The starting design is a nanobody modelled against an Rrf2 family transcriptional regulator from Thermotoga. All structures here are predicted, and every change in binding is a computer's estimate rather than a measurement.

Target: MFTMRSEYALRLMIVMAKEYGNYLSMTEILEKAKQSVPREFAEKILYTLKKAGLVKTRRGKSGGYMLSRPPKEIKVSEIVFLLDRKSKVFFDMPGCPDELDCVIRALWKRVENEIEKILSGVTLEDLVREQEEKMKQ

Starting nanobody, numbered sequentially along the chain: QVQLVESGGGLVQAGGSLRLSCAASGSIISSELRGWYRQAPGKQRELVAAIDGDGMEVYADSVKGRFTISRDNAKNTVYLQMNSLKPGDTAVYYCNLFFMAGGTPVEYWGQGTQVTVSS

The predicted pose of the binder on its target:
């Protein structure tokens, strides 16, 4: 299940994907995202995305935020695993204390591997296309 | 349905402290964003502080270093510790609960609690 942080980050990234080629101000991003979350929450998320190289900024009146790469090159997994680091904790944990724990961890690791495969198979361009198709229905 | 109940408001002298509480009842999701907003007479409601399910905190610039938000998930309660209070902090304080239900935003507000800081 996505965290609030990762789900909202994905929403912001979709907004920027639809406007790729143009820098958007924070105000424009928040208006297009159509959510009531605090500006300061969005600022922390955008800072994290910028620090990870997924978003770039430009100063000045015509500046703002834009994706660092085309939407077709950005996988959903890059966003989700950046913001929801807890989902990777199981891969980094040392050994198992007993065999029952090993079996349960192995099952959980398989589930997380399948989630990673799904999220790595979807780009921001795919999500934009899917959204536009649903709006026509 | 979620219900939010604020408590801890009141009258305090400048430089004093108050602790606000917001208890949530009903169906609670651990991933929700919990927040405090305030509204002074004649002004727009503004963010004070918010905290998400993983403990990421955000603050308005006007309260940084003086106010601390925290949550106790066992009690489904968020707190706002307000130190070094100023007359400009006088307002009705509202707690807020926000989450995404499969991409659909859901939001709840409390009734508000008055905080008055005398000079």
């Amino acid at each position: 299940m996505f965290t609030m942080r990762s789900e909202y980050a994905l929403r912001l990234m979709i907004v920027m994907a639809k406007e790729y080629g143009n820098y958007l101000s924070m105000t424009e991003i928040l208006e297009k995202a159509k959510q009531s979350v605090p500006r300061e929450f969005a600022e922390k998320i955008l800072y994290t995305l910028k620090k990870a190289g997924l978003v770039k900024t430009r100063r000045g009146k015509s500046g703002g935020y834009m994706l660092s790469r085309p939407p077709k090159e950005i996988k959903v997994s890059e966003i989700v695993f950046l913001l929801d680091r807890k989902s990777k904790v199981f891969f980094d944990m040392p050994g198992c204390p007993d065999e029952l724990d090993c079996v349960i961890r192995a099952l959980w690791k398989r589930v997380e591997n399948e989630i990673e495969k799904i999220l790595s198979g979807v780009t921001l361009e795919d999500l934009v296309r899917e959204q536009e198709e649903k709006m026509k229905q | 349905q979620v219900q939010l109940v604020e408590s801890g408001g009141g009258l305090v002298q400048a430089g004093g402290s108050l602790r606000l509480s917001c208890a949530a009842s009903g169906s609670i999701i651990s991933s929700e964003l919990r927040g405090w907003y305030r509204q002074a007479p004649g002004k727009q409601r503004e963010l004070v502080a918010a905290i998400d399910g993983d403990g990421m905190e955000v603050y308005a610039d006007s309260v940084k270093g003086r106010f601390t938000i925290s949550r106790d998930n066992a009690k489904n309660t968020v707190y706002l510790q307000m130190n070094s209070l100023k007359p400009g902090d006088t307002a009705v304080y509202y707690c807020n609960l926000f989450f995404m239900a499969g991409g659909t935003p859901v939001e709840y507000w409390g009734q508000g609690t008055q905080v008055t800081v005398s000079s």

The nanobody's CDR2 sits against the target's R5, F41 and K44, while CDR3 covers M4, E7, R11, Q35 and V37. L33 in CDR1 and L47 in the framework add packing around the target's V37 to F41. Mutations are always in the nanobody, and each trial is compared with the parent, the best design so far.

What does D52G+F99I do? D52 forms a salt bridge with the target's R5 and packs against F41, while F99 only grazes M4. The pair is predicted to destabilize the complex greatly, and no reliable pose emerges. Losing the salt bridge is the likelier cause, though the mutations are not separated.

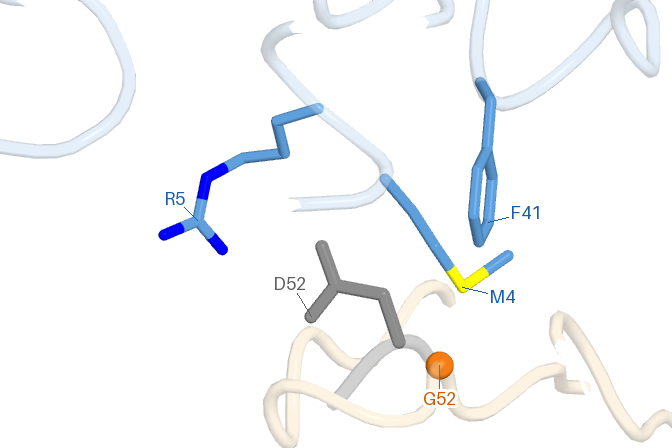
D52G beside target M4, R5 and F41, with the old side chain gray, the new one orange and the target blue. In every panel, a dashed line is a polar contact in that particular model; the description keeps to bonds found in a majority of the models.

How about D52E+F98L? This lengthens the acid facing the target's R5 and shrinks F98, which rests on M4 and V37. The variant ranks far lower, with no trustworthy placement. Glutamate keeps the charge, so its extra length or the lost ring may be responsible.

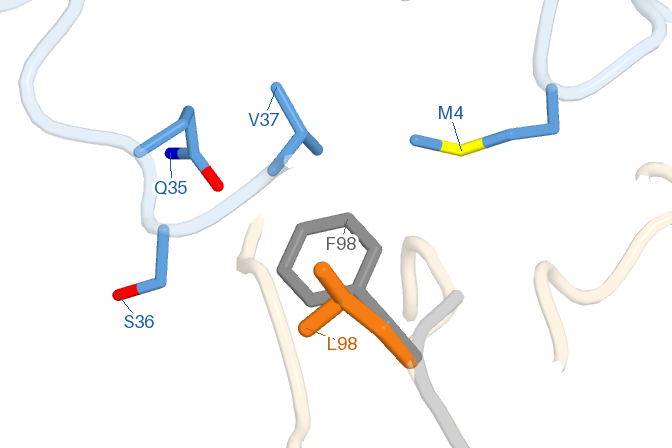
F98L laid onto the parent's pose, with target M4, Q35, S36 and V37.

What comes of E32N+D54E? E32 has no steady contact, and D54 pairs with the target's K86 but lies near its negatively charged D84. These mutations are predicted to stabilize the complex, and they make the new parent. E54 now packs on the target's T3, and N32 brushes M4. The nanobody's S31 gains a hydrogen bond to the M4 backbone, while its M100 loses touch with that residue. The new bond and relief from D84's repulsion may outweigh the lost salt bridge.

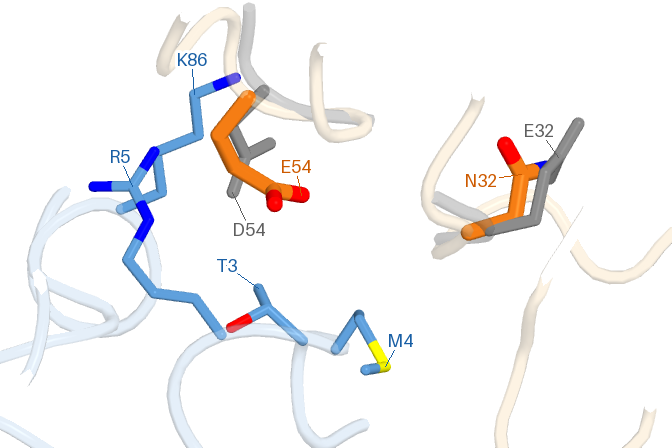
D54E and E32N, with target T3, M4, R5 and K86.

How does M56L+M100F fare? M56 lies across the target's R5, F41 and K44, and M100 now packs only on E7. The variant ranks higher and becomes the parent. L56 keeps the same partners, while F100 reaches the target's M4, E7, Y8, R11 and Q35. A broad, rigid ring plausibly fills this patch better than flexible methionine, although leucine may contribute too. The gain comes despite a lost hydrogen bond from the nanobody's E57 backbone to target K44.

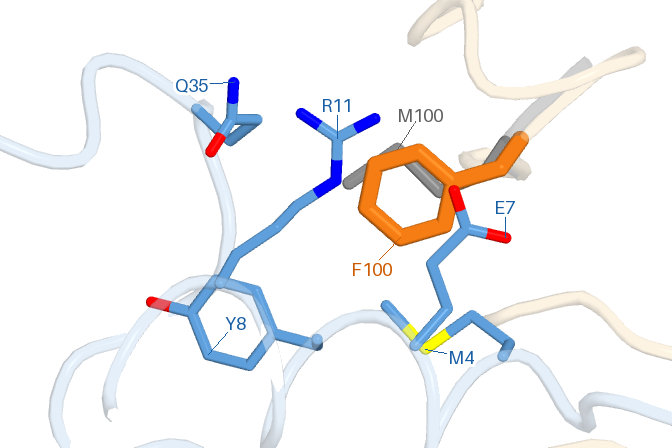
M100F, with target M4, E7, Y8, R11 and Q35.

What happens with F98L+P105L? F98 now touches the target's M4, Q35 and V37, and P105 rests on Q35. The ranking hardly moves, so the parent stays. L98 keeps only V37, but L105 touches both Q35 and V37, perhaps compensating. Since F98L is tolerated here, D52E becomes the stronger suspect in the second trial.

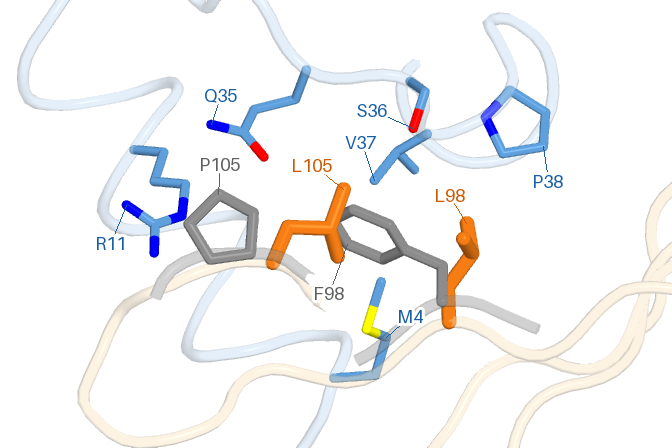
F98L and P105L, with target M4, R11, Q35, S36, V37 and P38.

What is the effect of E54W+L56W? E54 packs on the target's T3, and L56 on R5, F41 and K44. A large destabilization is predicted. Yet the tryptophans keep those partners, with W54 adding the target's S87 and W56 adding I45. The contacts alone do not explain the drop, though such bulky rings may fit awkwardly.

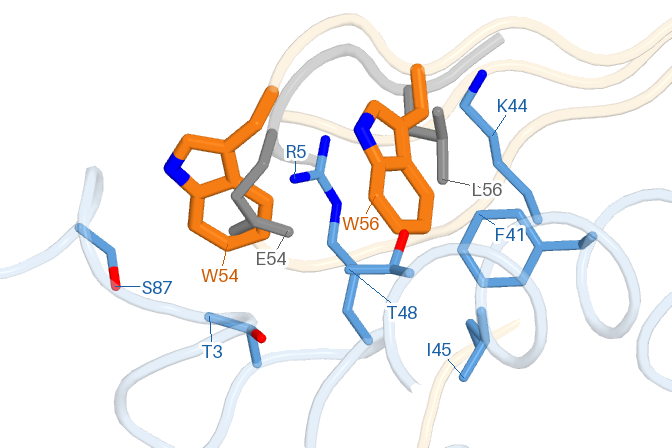
L56W and E54W, with target T3, R5, F41, K44, I45, T48 and S87.

Where does N32F+D52S land? N32 skims the target's M4, and D52 still pairs with R5. The variant lands far below the parent and has no dependable pose. Serine can hydrogen bond but cannot balance arginine's charge, a likely cost whatever F32 does.

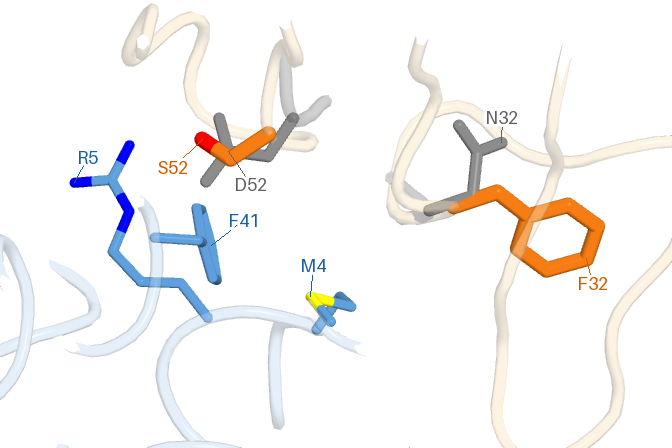
D52S and N32F laid onto the parent's pose, with target M4, R5 and F41.

And S31Y+F98Y+F100Q? S31 touches the target's T3 and bonds to the M4 backbone, while the phenylalanines cover the surface around M4 and Q35. Together the mutations are predicted to destabilize the complex sharply. Y31 packs on the target's F2 and T3 without the backbone bond. Y98 and Q100 each hydrogen bond to Q35, but the broad packing at position 100 disappears. New polar contacts seem a poor exchange for these losses.

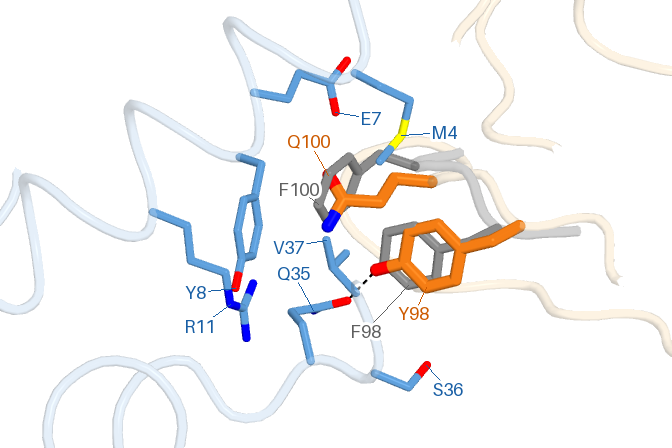
F100Q and F98Y, with target M4, E7, Y8, R11, Q35, S36 and V37.

What follows from S31T+N32G+E107P? S31 and N32 sit by the target's M4, and E107 hydrogen bonds to S36. This design ranks much lower. T31 only brushes M4, G32 and P107 make no lasting contact, and the nanobody's F100 slips off target R11. Losing the bonds to M4 and S36 probably matters, and glycine and proline may also reshape the loops.

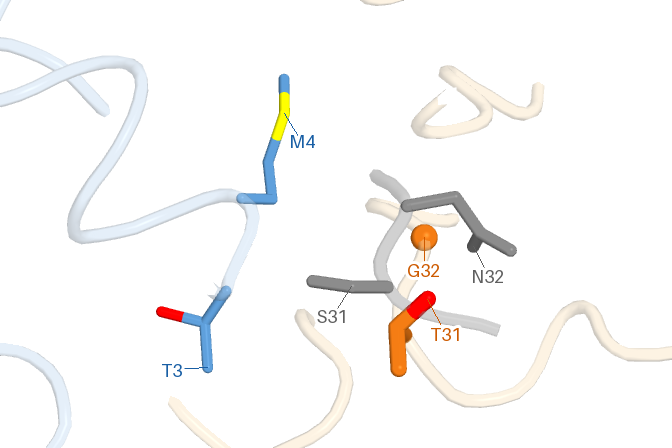
S31T and N32G, with target T3 and M4.

How does the model treat L33I+F100H+E107D? L33 packs among the target's M4, P38 and F41, F100 spans the patch around Y8, and E107 bonds to S36. It ranks the variant far lower and cannot place it with confidence. Earlier branching, a more polar ring and a shorter acid could each disturb a contact.

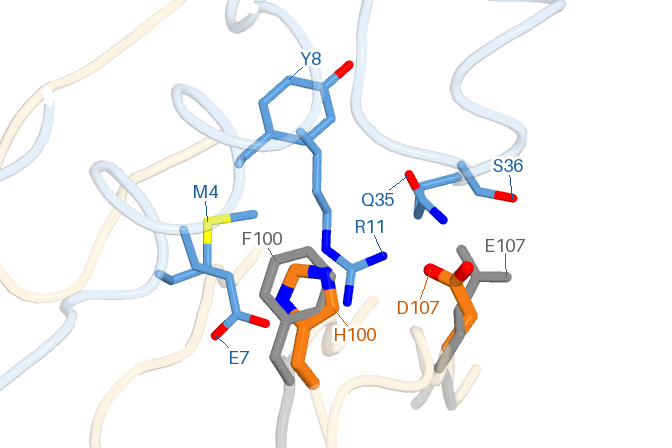
F100H and E107D laid onto the parent's pose, with target M4, E7, Y8, R11, Q35 and S36.

What about F98Y+F100T+P105F? All three original residues touch the target's Q35, with F100 also covering M4, E7, Y8 and R11. The combination is predicted to destabilize the complex. T100 packs on and hydrogen bonds to E7, Y98 bonds to Q35, and F105 takes over M4, Y8 and R11. The relocated ring may be only a partial substitute, and the nanobody's G103 loses its backbone bond to target R11.

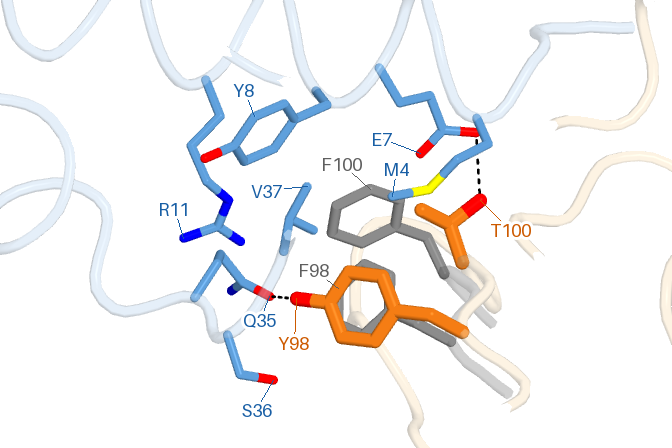
F98Y and F100T, with target M4, E7, Y8, R11, Q35, S36 and V37.

What does F98Y+G103R+T104K bring? F98 packs on the target's M4, Q35 and V37, G103 bonds to R11 through its backbone, and T104 grazes R11. The result ranks lower. Y98 again bonds to Q35, but R103 scarcely meets R11, K104 has no steady partner, and the nanobody's E107 loses target S36. Positive charges probably sit poorly beside the target's arginine.

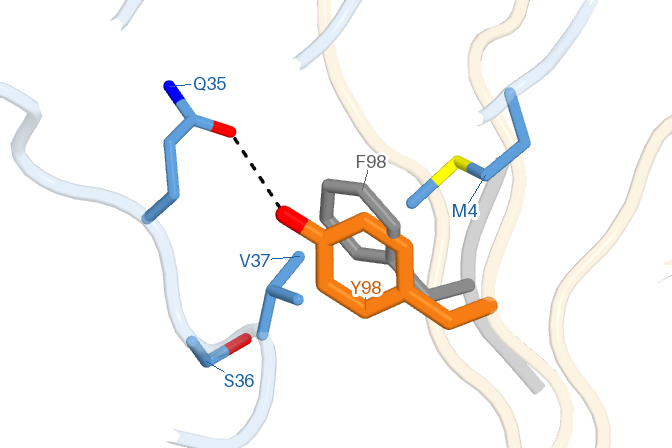
F98Y, with target M4, Q35, S36 and V37.

How does L33I+D52Y turn out? Both original residues touch the target's F41, and D52 holds the salt bridge to R5. The model predicts a much less stable complex and offers no convincing pose. Tyrosine removes the charge and adds bulk, though I33 may share responsibility.

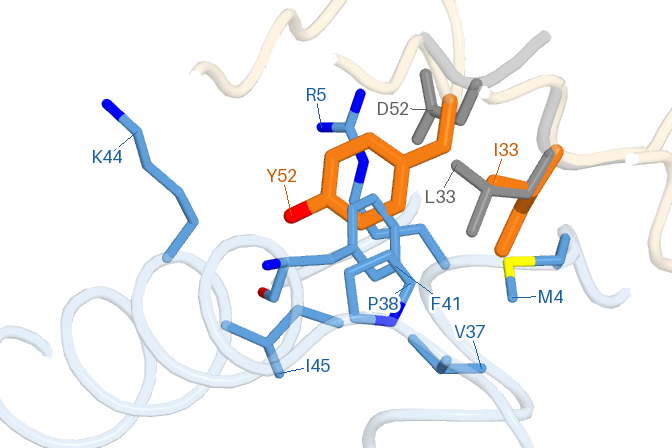
D52Y and L33I laid onto the parent's pose, with target M4, R5, V37, P38, F41, K44 and I45.

Where does E57R+F98W+F100L rank? E57 lightly touches the target's K44, while F98 and F100 share M4 and Q35. It falls well below the parent. R57 remains marginal, W98 loses Q35, and L100 packs only on E7. This suggests that position 100 needs breadth as well as hydrophobicity, though the other mutations may also cost something.

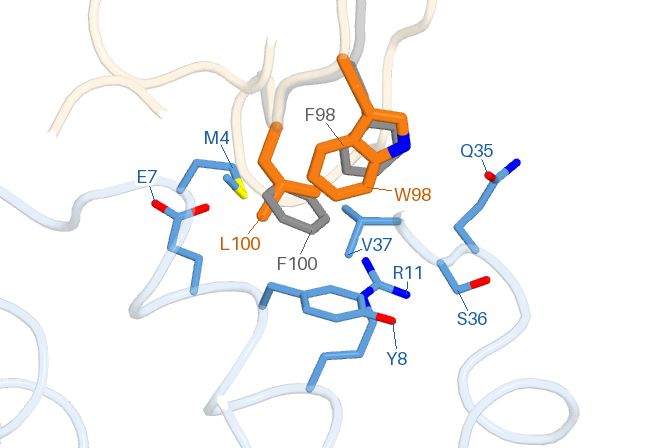
F98W and F100L, with target M4, E7, Y8, R11, Q35, S36 and V37.

What is predicted for L33F+A50M? L33 nestles against the target's M4, P38 and F41, and A50 just reaches P38. The complex is predicted to be heavily destabilized, and its pose is uncertain. Enlarging both side chains may crowd the area around P38.

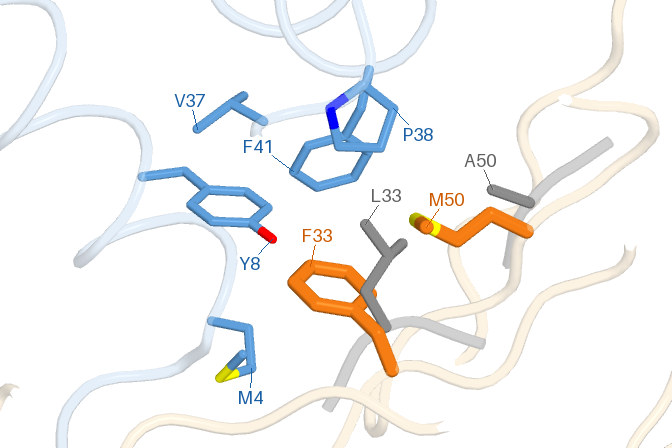
L33F and A50M laid onto the parent's pose, with target M4, Y8, V37, P38 and F41.

What does R34M+A101R+V106Y do? None of the original residues has a steady contact with the target. The variant ranks higher and becomes the parent. The replacements make no steady contact either, so the contacts leave the gain unexplained. An indirect effect on loop shape is possible.

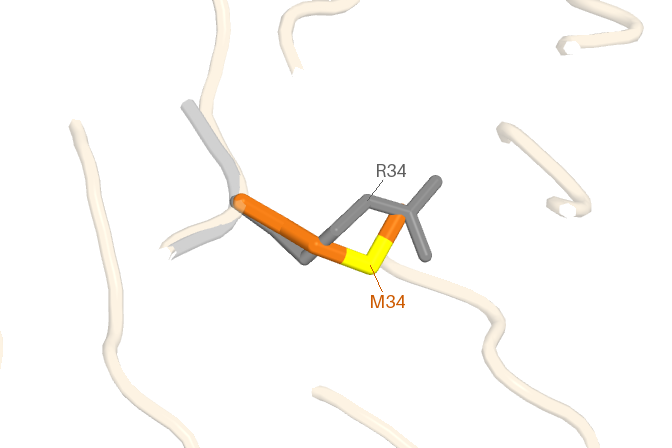
R34M, with no target residue near enough to draw.

That design is the best overall, carrying E32N+R34M+D54E+M56L+M100F+A101R+V106Y. It ranks far higher than the start, with moderate confidence in its predicted interface.

Final nanobody: QVQLVESGGGLVQAGGSLRLSCAASGSIISSNLMGWYRQAPGKQRELVAAIDGEGLEVYADSVKGRFTISRDNAKNTVYLQMNSLKPGDTAVYYCNLFFFRGGTPYEYWGQGTQVTVSS

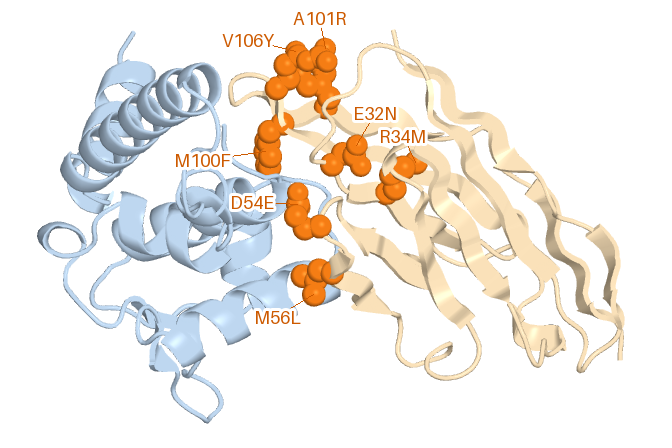
The final complex, with the target pale blue, the nanobody pale orange and the changed side chains as orange spheres.

So what does this target want? The predictions favor aspartate at nanobody position 52, facing target R5, and phenylalanine at 100, spread over target M4, E7, Y8, R11 and Q35. They favor moderately sized hydrophobic side chains, the nanobody's L33, L47, L56 and V58, along the target's P38 to K44, with F98 against M4 and V37. Around the rim, they favor keeping the hydrogen bonds from nanobody S31, G103 and E107 to target M4, R11 and S36.

The changes to avoid are replacing D52 or L33, putting smaller or polar residues at 100, placing tryptophans at 54 and 56, and adding positive charge at 103 and 104. Because every trial combines mutations, each of these preferences is an inference from the pattern of predictions.